Scientist: A tryptophan, with its broad aromatic ring, stands out on one strand of this site. The target is a SnoaL-like domain-containing protein from an unclassified Rhodococcus, possibly just one domain of it, and the binder is a nanobody.

Target: MMTVPSSVTRLEAAINSHNAEEIAACFSLDYVSEVPQYPVRNFIGRETVERNWTKLLARTPDLRARVLRSAINGGEVWSEWEMEGSTTDGAPAVIAGPVIWRTDADGLISWARFYLDPVTSDPTPLP

Starting nanobody: DVQLVESGGGLVQPGGSLRLSCAASESISSKDFLAWYRQGPGEQRELVAVILDNITPIYADSVKGRFTISRDNAKNMVYLLMSNLRPEDTAVYYCNRYNKSPWGQGTQVTVSS

Structure prediction before any mutation:
């Protein structure tokens, strides 16, 4: 019994290699990306994965990612992520949230719902 | 197996509009992605639009803002409304369940002055 789905460990390792081409290789050619909190960011295609991660890695060259937990539900892979680093001007950068995806027959991510969002470095406490 | 039959293609001038239809032989699960692909002369088939029941439709950059995909589960239909058509949109258009076979015959769209 796998404790962490292989698509999750593969993407985590690819992000931590800081290689956008390796990150994009975790995704299918016709990958469908959904960003429910910001639907204007939805896209199709592995090429856009590579472009987007190239930009993110350039802005945060020390970015490290880790998966806190994962699960499989009805053929969907759920994972909770935390990514930390610094922007090139020295400000802290933290991105966190769950991601839900499906894989194709080759084990590549073919569709994902990304709920990753920047974490405010100085949040106001709830009352 | 669900059979998907495309129709609505034709000859249209640049800037024109067409509405493609896709009839499914039986109910399609709300969890299935429904998609339009196209294949131009000598080219590989490419995904241009995809829709899930509960999600905003998603488009390839080449058609974003010009094409609209929709689905009507009660009628087992998927549609592609194409507007502001360009010569590079000339292709055979296919409807399919995303990443699934088999492919139908497709419907030819030709954009020519």
């Amino acid at each position: 019994m796998m404790t962490v789905p292989s698509s999750v460990t593969r993407l985590e390792a690819a992000i931590n290699s800081h290689n956008a081409e390796e990150i994009a290789a975790c995704f299918s050619l016709d990958y469908v990306s959904e960003v429910p909190q910001y639907p204007v960011r939805n896209f199709i295609g592995r090429e856009t994965v590579e472009r987007n991660w190239t930009k993110l890695l350039a802005r945060t060259p020390d970015l490290r990612a880790r998966v806190l937990r994962s699960a499989i539900n009805g053929g969907e892979v759920w994972s909770e992520w935390e990514m930390e680093g610094s922007t090139t001007d020295g400000a802290p950068a933290v991105i966190a949230g769950p991601v839900i995806w499906r894989t194709d027959a080759d084990g590549l991510i073919s569709w994902a719902r990304f709920y990753l969002d920047p974490v405010t470095s100085d949040p106001t406490p709830l009352p | 197996d669900v059979q998907l039959v495309e129709s609505g293609g034709g000859l249209v001038q640049p800037g024109g509009s067409l509405r493609l239809s896709c009839a499914a032989s039986e109910s399609i699960s709300s969890k299935d992605f429904l998609a339009w692909y196209r294949q131009g002369p000598g080219e590989q088939r490419e995904l241009v639009a995809v829709i899930l029941d509960n999600i905003t439709p998603i488009y390839a950059d080449s058609v974003k803002g010009r094409f609209t995909i929709s689905r009507d589960n009660a009628k087992n239909m998927v549609y592609l409304l194409m507007s502001n058509l360009r010569p590079e949109d000339t292709a055979v258009y296919y409807c399919n369940r995303y990443n699934k076979s088999p492919w139908g015959q497709g419907t030819q769209v030709t954009v020519s002055s």

Numbering runs sequentially along each chain, with no antibody scheme. How do the two meet?

Colleague: All structures and changes in binding here are computed, not measured. The binder's F33, in CDR1, rests on that tryptophan, the target's W111. In CDR2, V50 meets the target's V32, I55 meets E34, and I58 spans V32 and the loop from N42 to I44. Framework L47 lies against the target's D30 and I44. In CDR3, Y98 touches target V32 and hydrogen-bonds to the backbone of D30 and S110.

Scientist: What happens with S to K at position 101, in the binder's CDR3?

Colleague: That mutant is predicted to bind better and becomes the baseline, the design to beat. Neither side chain holds a steady contact with the target, and the binder's I55 leaves target E34, so the contacts don't explain the gain.

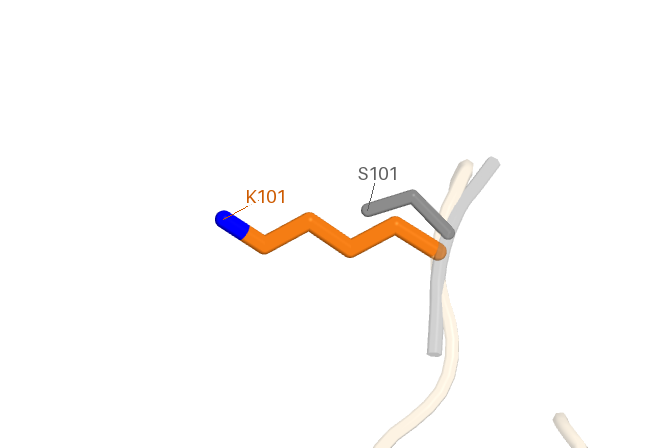
S to K at position 101, with no target residue near enough to draw; close-ups show old side chains in gray, new ones in orange and target residues in blue. Only one of the repeated predictions is pictured each time, with dashes for its possible hydrogen bonds; the description keeps to bonds found in a majority of the models.

Scientist: And F to L at position 33?

Colleague: Predicted binding is far worse. In the baseline, the ring lies against both R102 and W111 of the target. Leucine keeps only W111, and a new hydrogen bond from the binder's K31 backbone to R102 doesn't compensate. A flat ring probably suits arginine and tryptophan better than a branched chain does, so F33 stays.

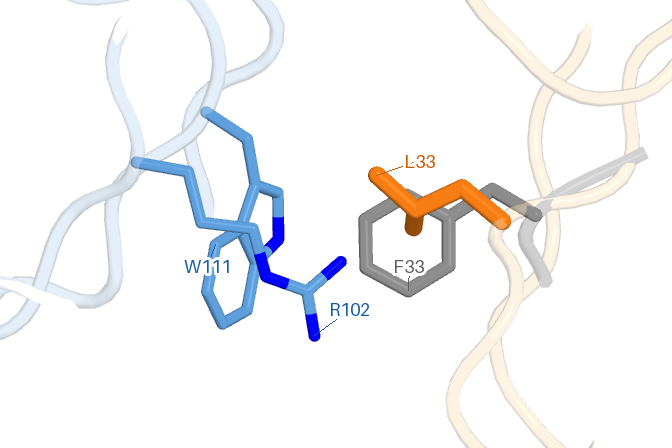
F to L at position 33, beside target R102 and W111.

Scientist: Take L to M at position 52, in CDR2, with Y to L at position 98.

Colleague: The pair is predicted to bind far worse and is dropped. Methionine loses the contact L52 makes with target E34. L98 only grazes target V32 and has no polar group to replace the tyrosine's hydrogen bonds. The binder's I55 regains E34, but F33 loses R102. I suspect the lost hydrogen bonds, though neither mutation is isolated.

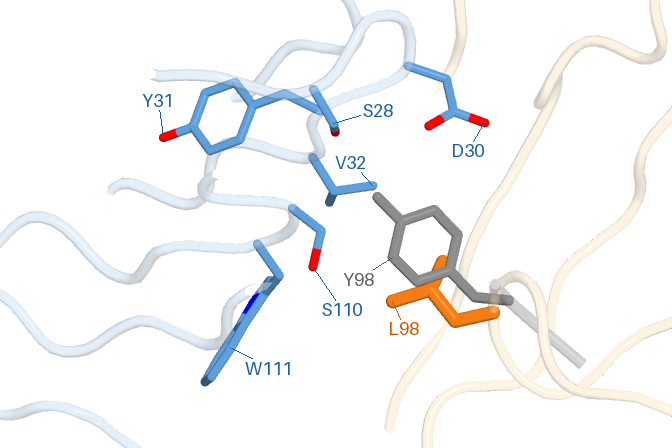
Y to L at position 98, with target residues including D30, V32 and S110.

Scientist: What about D to P at position 53 and P to T at position 57, both in CDR2?

Colleague: The prediction is better binding, and both join the baseline. D53 puts a negative charge near the target's negative E34, and proline removes it without making a steady contact. Position 57 has none before or after. Relief of repulsion is plausible, but the gain belongs to the pair.

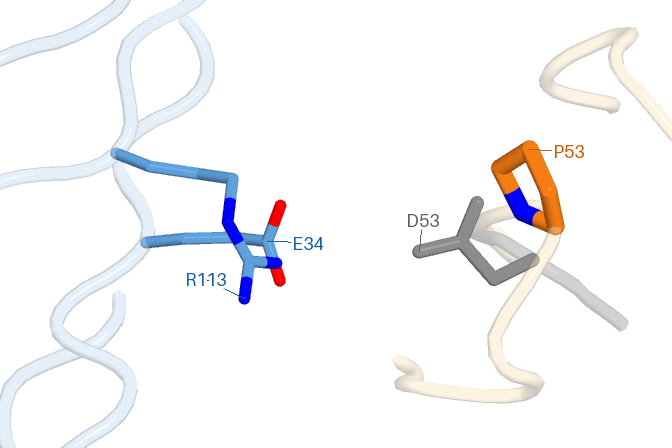
D to P at position 53, near target E34 and R113.

Scientist: Suppose we combine K to I at position 31, L to M at position 34, P to D at position 53 and I to G at position 55.

Colleague: That mutant is predicted to bind worse, so the baseline holds. None of these CDR1 and CDR2 positions steadily touches the target in either form. Elsewhere, the binder's D32 gains a salt bridge to target R102, while V50 loses target V32. The returning aspartate or a more flexible loop could contribute, but the cause is unclear.

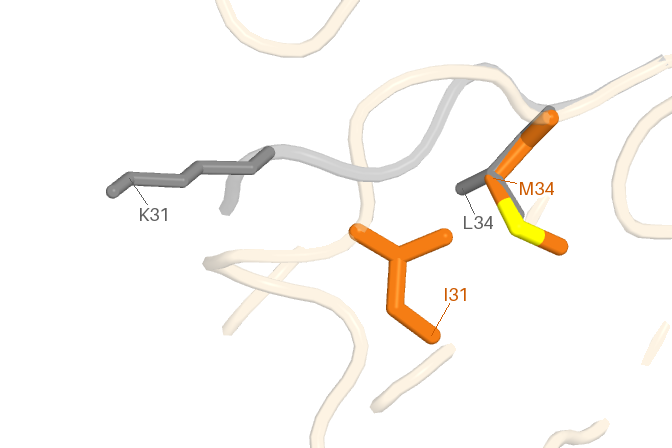
K to I at position 31 and L to M at position 34, with the old binder laid onto the new pose and no target residue close enough to draw.

Scientist: How about L to V at position 52 and I to S at position 58?

Colleague: Far worse binding is predicted, and the nanobody can't be placed on the target with confidence. In the baseline, which we keep, L52 meets target E34 and I58 covers N42, F43 and I44. Shortening both, and making one polar, probably removes too much nonpolar surface, though there are no reliable new contacts to inspect.

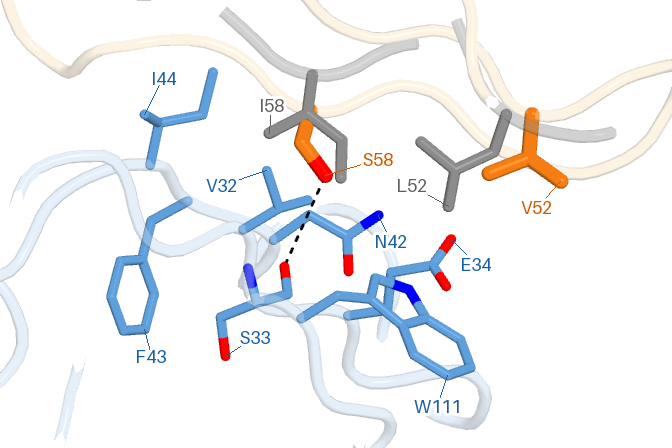
I to S at position 58 and L to V at position 52, with target residues including E34, N42, F43 and I44.

Scientist: Consider N to P at position 54, Y to M at position 59, Y to H at position 98 and K to S at position 100.

Colleague: Together they are predicted to bind better, and all four carry forward. H98 keeps the hydrogen bond to the target's D30 backbone and still lies against V32 and S110, although the bond to S110 goes. The binder's framework Y37 now touches and hydrogen-bonds to D30, and L52 reaches target V32. P54 gives up faint contacts with target E34 and R113, position 59 still brushes I44, and position 100 has no steady partner. The smaller ring may let the binder settle around D30, but no single mutation can take the credit.

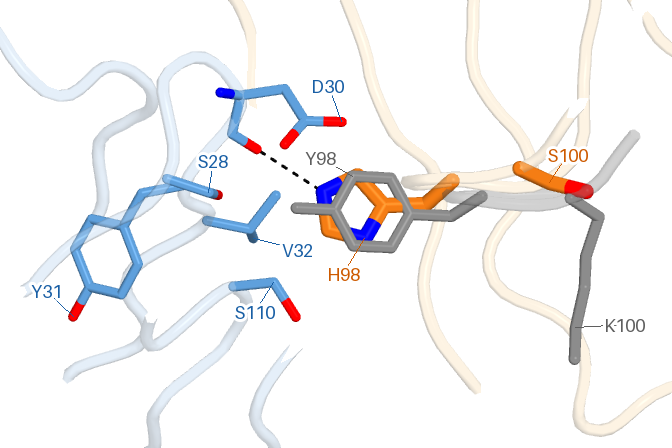
Y to H at position 98 and K to S at position 100, with target residues including D30, V32 and S110.

Scientist: Does K to S at position 31 matter?

Colleague: Predicted binding is about the same, and K31 stays. Neither residue has a steady target contact, which fits the lack of effect.

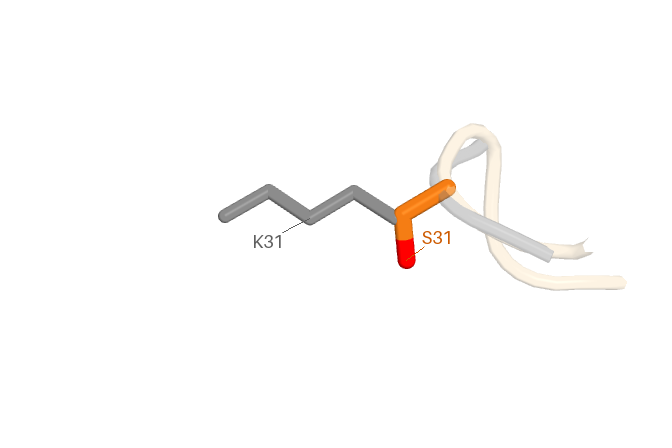
K to S at position 31, with no target residue within drawing range.

Scientist: What does F to Y at position 33 do?

Colleague: It is predicted to bind worse, so we keep phenylalanine. Tyrosine holds on to target W111 but loses R102, as leucine does. Being aromatic is evidently not enough; the added hydroxyl may shift the ring.

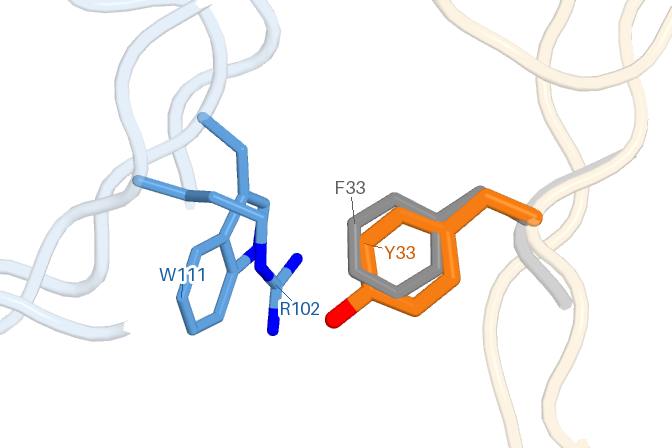
F to Y at position 33, next to target R102 and W111.

Scientist: And L to I at position 52 with T to R at position 56?

Colleague: The prediction is essentially unchanged, and so is the baseline. I52 keeps target E34 but loses V32. Where T56 skims E34 and N42, arginine lies along E34 and forms a salt bridge, yet also nears the target's positive R113. The binder's N99 trades some of its hold on D30 for a hydrogen bond to S110. Gains and losses may cancel.

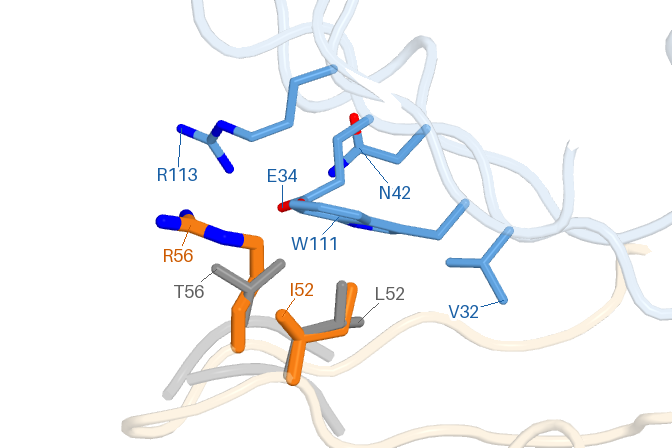
L to I at position 52 and T to R at position 56, with target residues including V32, E34 and R113.

Scientist: What of I to P at position 55?

Colleague: This mutant is predicted to bind better and becomes the baseline. Neither residue has a steady target contact, and the binder's L52 even loses target V32. Proline restricts the backbone, so a third consecutive one may hold CDR2 in a useful shape, but the contacts can't confirm that.

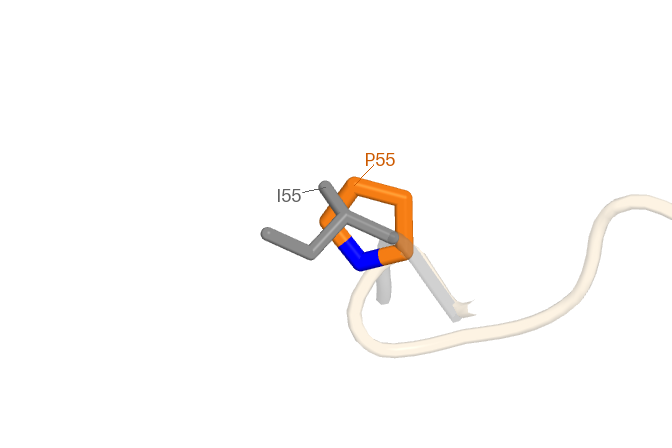
I to P at position 55, with no target residue close enough to appear.

Scientist: Take L to H at position 52 and N to H at position 99, in CDR3.

Colleague: Binding is predicted to be far worse, and neither is kept. H52 retains target E34 and adds a hydrogen bond to it. N99 bonds to target D30 through both backbone and side chain; H99 loses the backbone bond, though it touches and hydrogen-bonds to D30 and D104. The binder's I58 gains target V32 and E34, while V50 loses V32. The new polar contacts may come at the cost of the original fit.

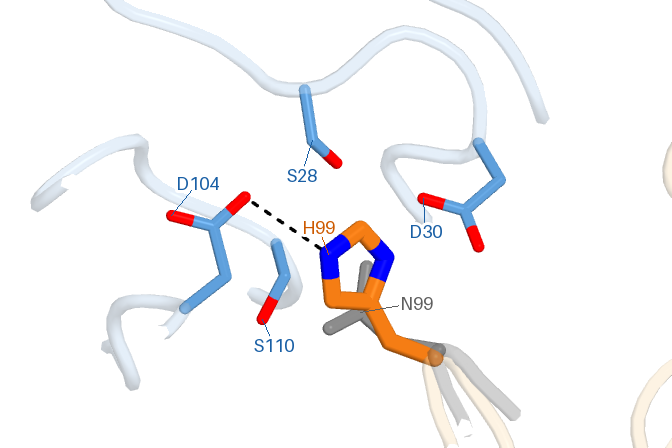
N to H at position 99, with target S28, D30, D104 and S110.

Scientist: What if we go back, M to Y at position 59?

Colleague: Predicted binding hardly moves, and M59 remains. Both side chains only brush target I44. This suggests position 59 contributes little to the earlier four-mutation gain.

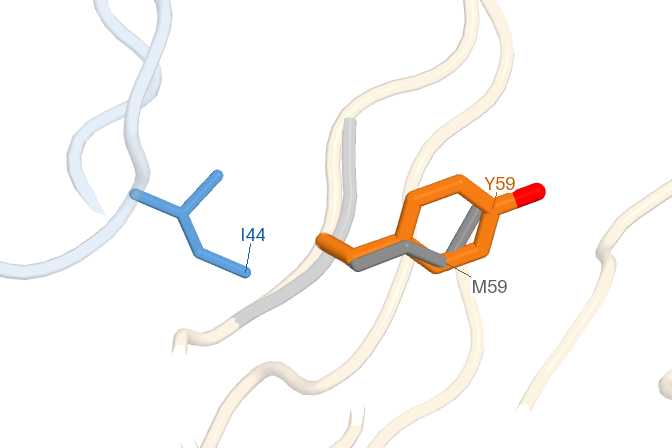
M to Y at position 59, near target I44.

Scientist: How about V to T at position 50, T to R at position 56, H to D at position 98 and N to L at position 99?

Colleague: The combination is predicted to bind far worse and is set aside. T50 still meets target V32, and R56 again forms a salt bridge with E34. But D98 has no steady contact, and L99 merely grazes S110, so both abandon target D30. Aspartate is a poor partner for an acidic loop, and leucine's side chain can't hydrogen-bond. Those two are the likely causes, though neither is isolated.

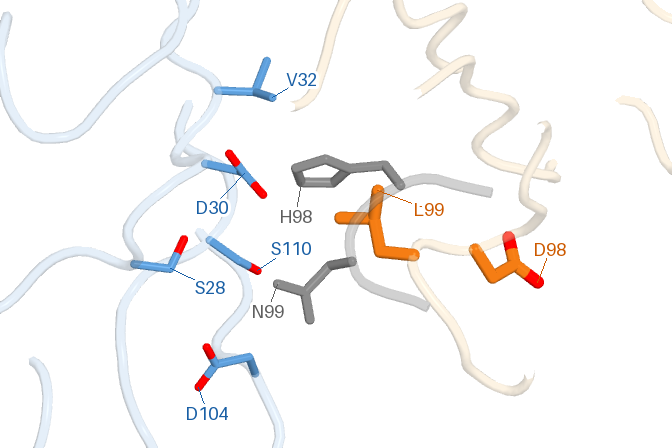
N to L at position 99 and H to D at position 98, with target residues including D30, V32 and S110.

Scientist: And F to D at position 33?

Colleague: Worse binding is predicted, so F33 stays. Aspartate forms a salt bridge with target R102 but gives up the ring's close fit against R102 and W111. Charge pairing apparently can't replace that surface.

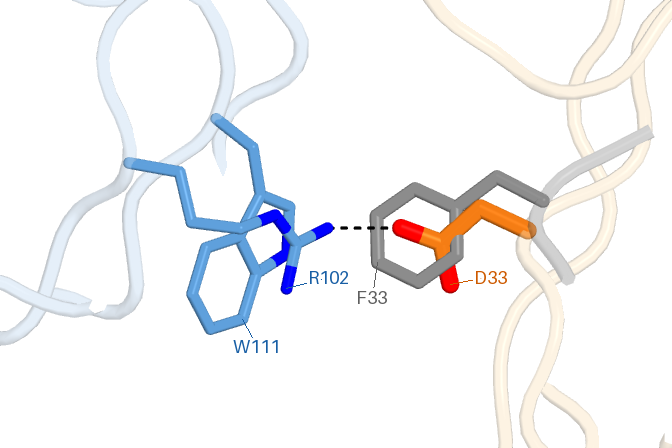
F to D at position 33, alongside target R102 and W111.

Scientist: What about F to Y at position 33 together with H to S at position 98?

Colleague: That mutant is predicted to bind far worse, and we drop it. Y33 touches target V32 and W111 but misses R102. S98 loses the histidine's steady contacts, and the binder's Y37 and N99 each lose a hydrogen bond to target D30. Since tyrosine alone costs less, the serine probably adds damage by loosening that cluster.

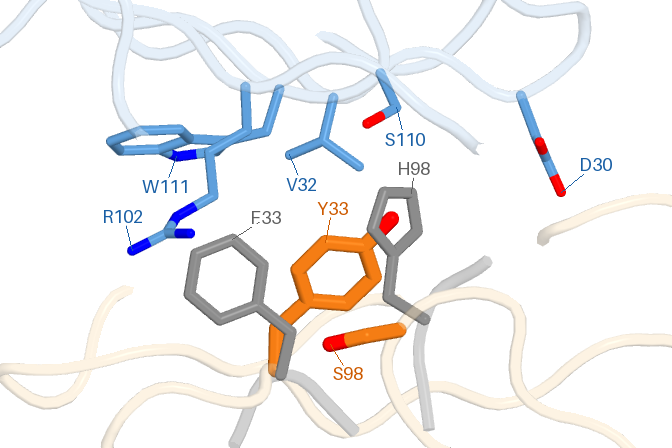
F to Y at position 33 and H to S at position 98, with target residues including D30, R102 and W111.

Scientist: Suppose we pair F to L at position 33 with I to V at position 58.

Colleague: Predicted binding is far worse, leaving the baseline in place. L33 again keeps only target W111, while V58 still covers N42, F43 and I44. The binder's Y37 and N99 loosen their hold on D30, and N99 bonds to S110. The leucine alone is very costly in an earlier baseline, so we can't blame the valine.

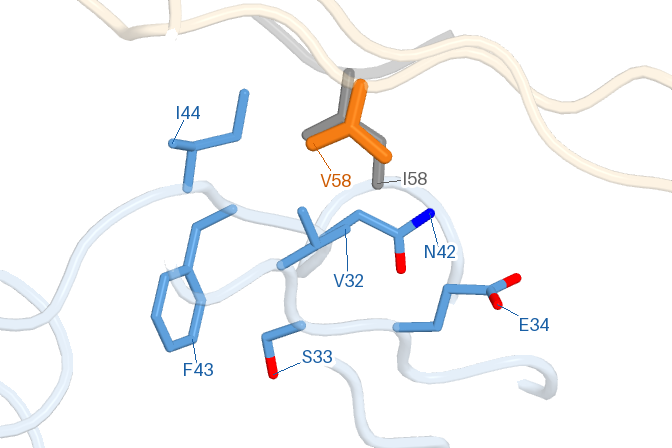
I to V at position 58, with target residues including N42, F43 and I44.

Scientist: What happens with N to K at position 99?

Colleague: It is predicted to bind worse, and N99 stays. Lysine forms salt bridges with target D30 and D104 and touches S110, but the asparagine's backbone and side-chain hydrogen bonds to D30 are gone. A short, well-placed amide seems to suit this spot better than a long, flexible charge.

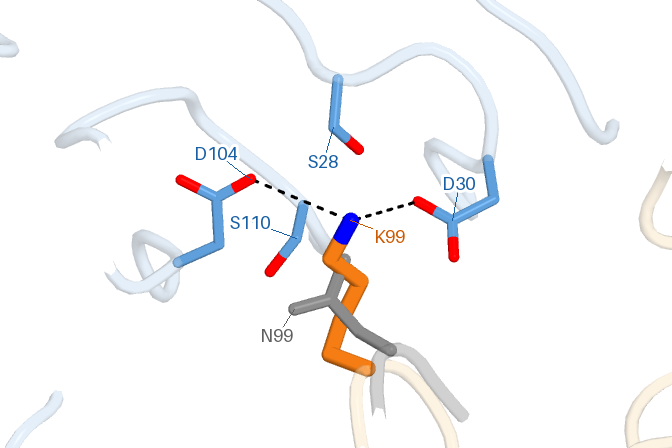
N to K at position 99, with target S28, D30, D104 and S110.

Scientist: Which design comes out best overall?

Colleague: The baseline with P53, P54, P55, T57, M59, H98, S100 and K101. It is predicted to bind far better than the starting nanobody, with a confidently modelled interface.

Final nanobody: DVQLVESGGGLVQPGGSLRLSCAASESISSKDFLAWYRQGPGEQRELVAVILPPPTTIMADSVKGRFTISRDNAKNMVYLLMSNLRPEDTAVYYCNRHNSKPWGQGTQVTVSS

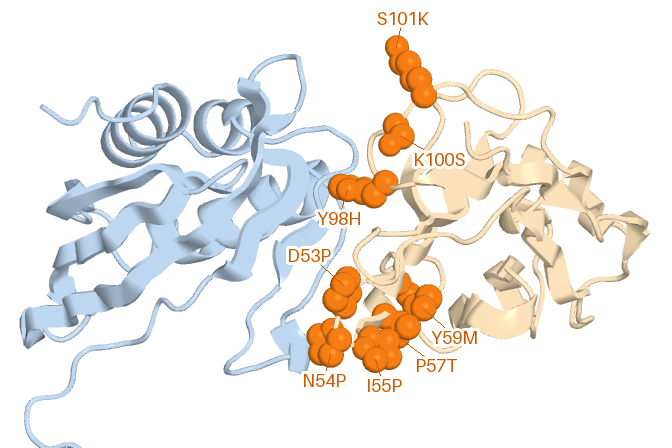
The whole final complex, with the target in pale blue, the binder in pale orange and side chains that differ from the start as orange spheres.

Scientist: So what does this target want from a binder?

Colleague: The predictions favor phenylalanine at binder position 33, against target R102 and W111; leucine, tyrosine and aspartate all fall short. Around target D30, they favor hydrogen-bonding partners: Y37, the compact amide of N99, and a polar ring at 98, histidine in the best design. Nonpolar L47, V50, L52 and I58 cover target D30, V32, E34 and the N42 to I44 loop, while framework D61 pairs with target R51. Proline is favored at 55, and comes with gains at 53 and 54 alongside other mutations. Positions 31 and 59 tolerate the swaps made there alone.

The predictions argue against losing the ring at 98, shrinking 52 and 58 together, and perhaps placing an acid near target E34, though that evidence comes from combined mutations. They also argue against trading a close fit or the D30 hydrogen bonds for a salt bridge, which leaves predicted binding worse at both 33 and 99.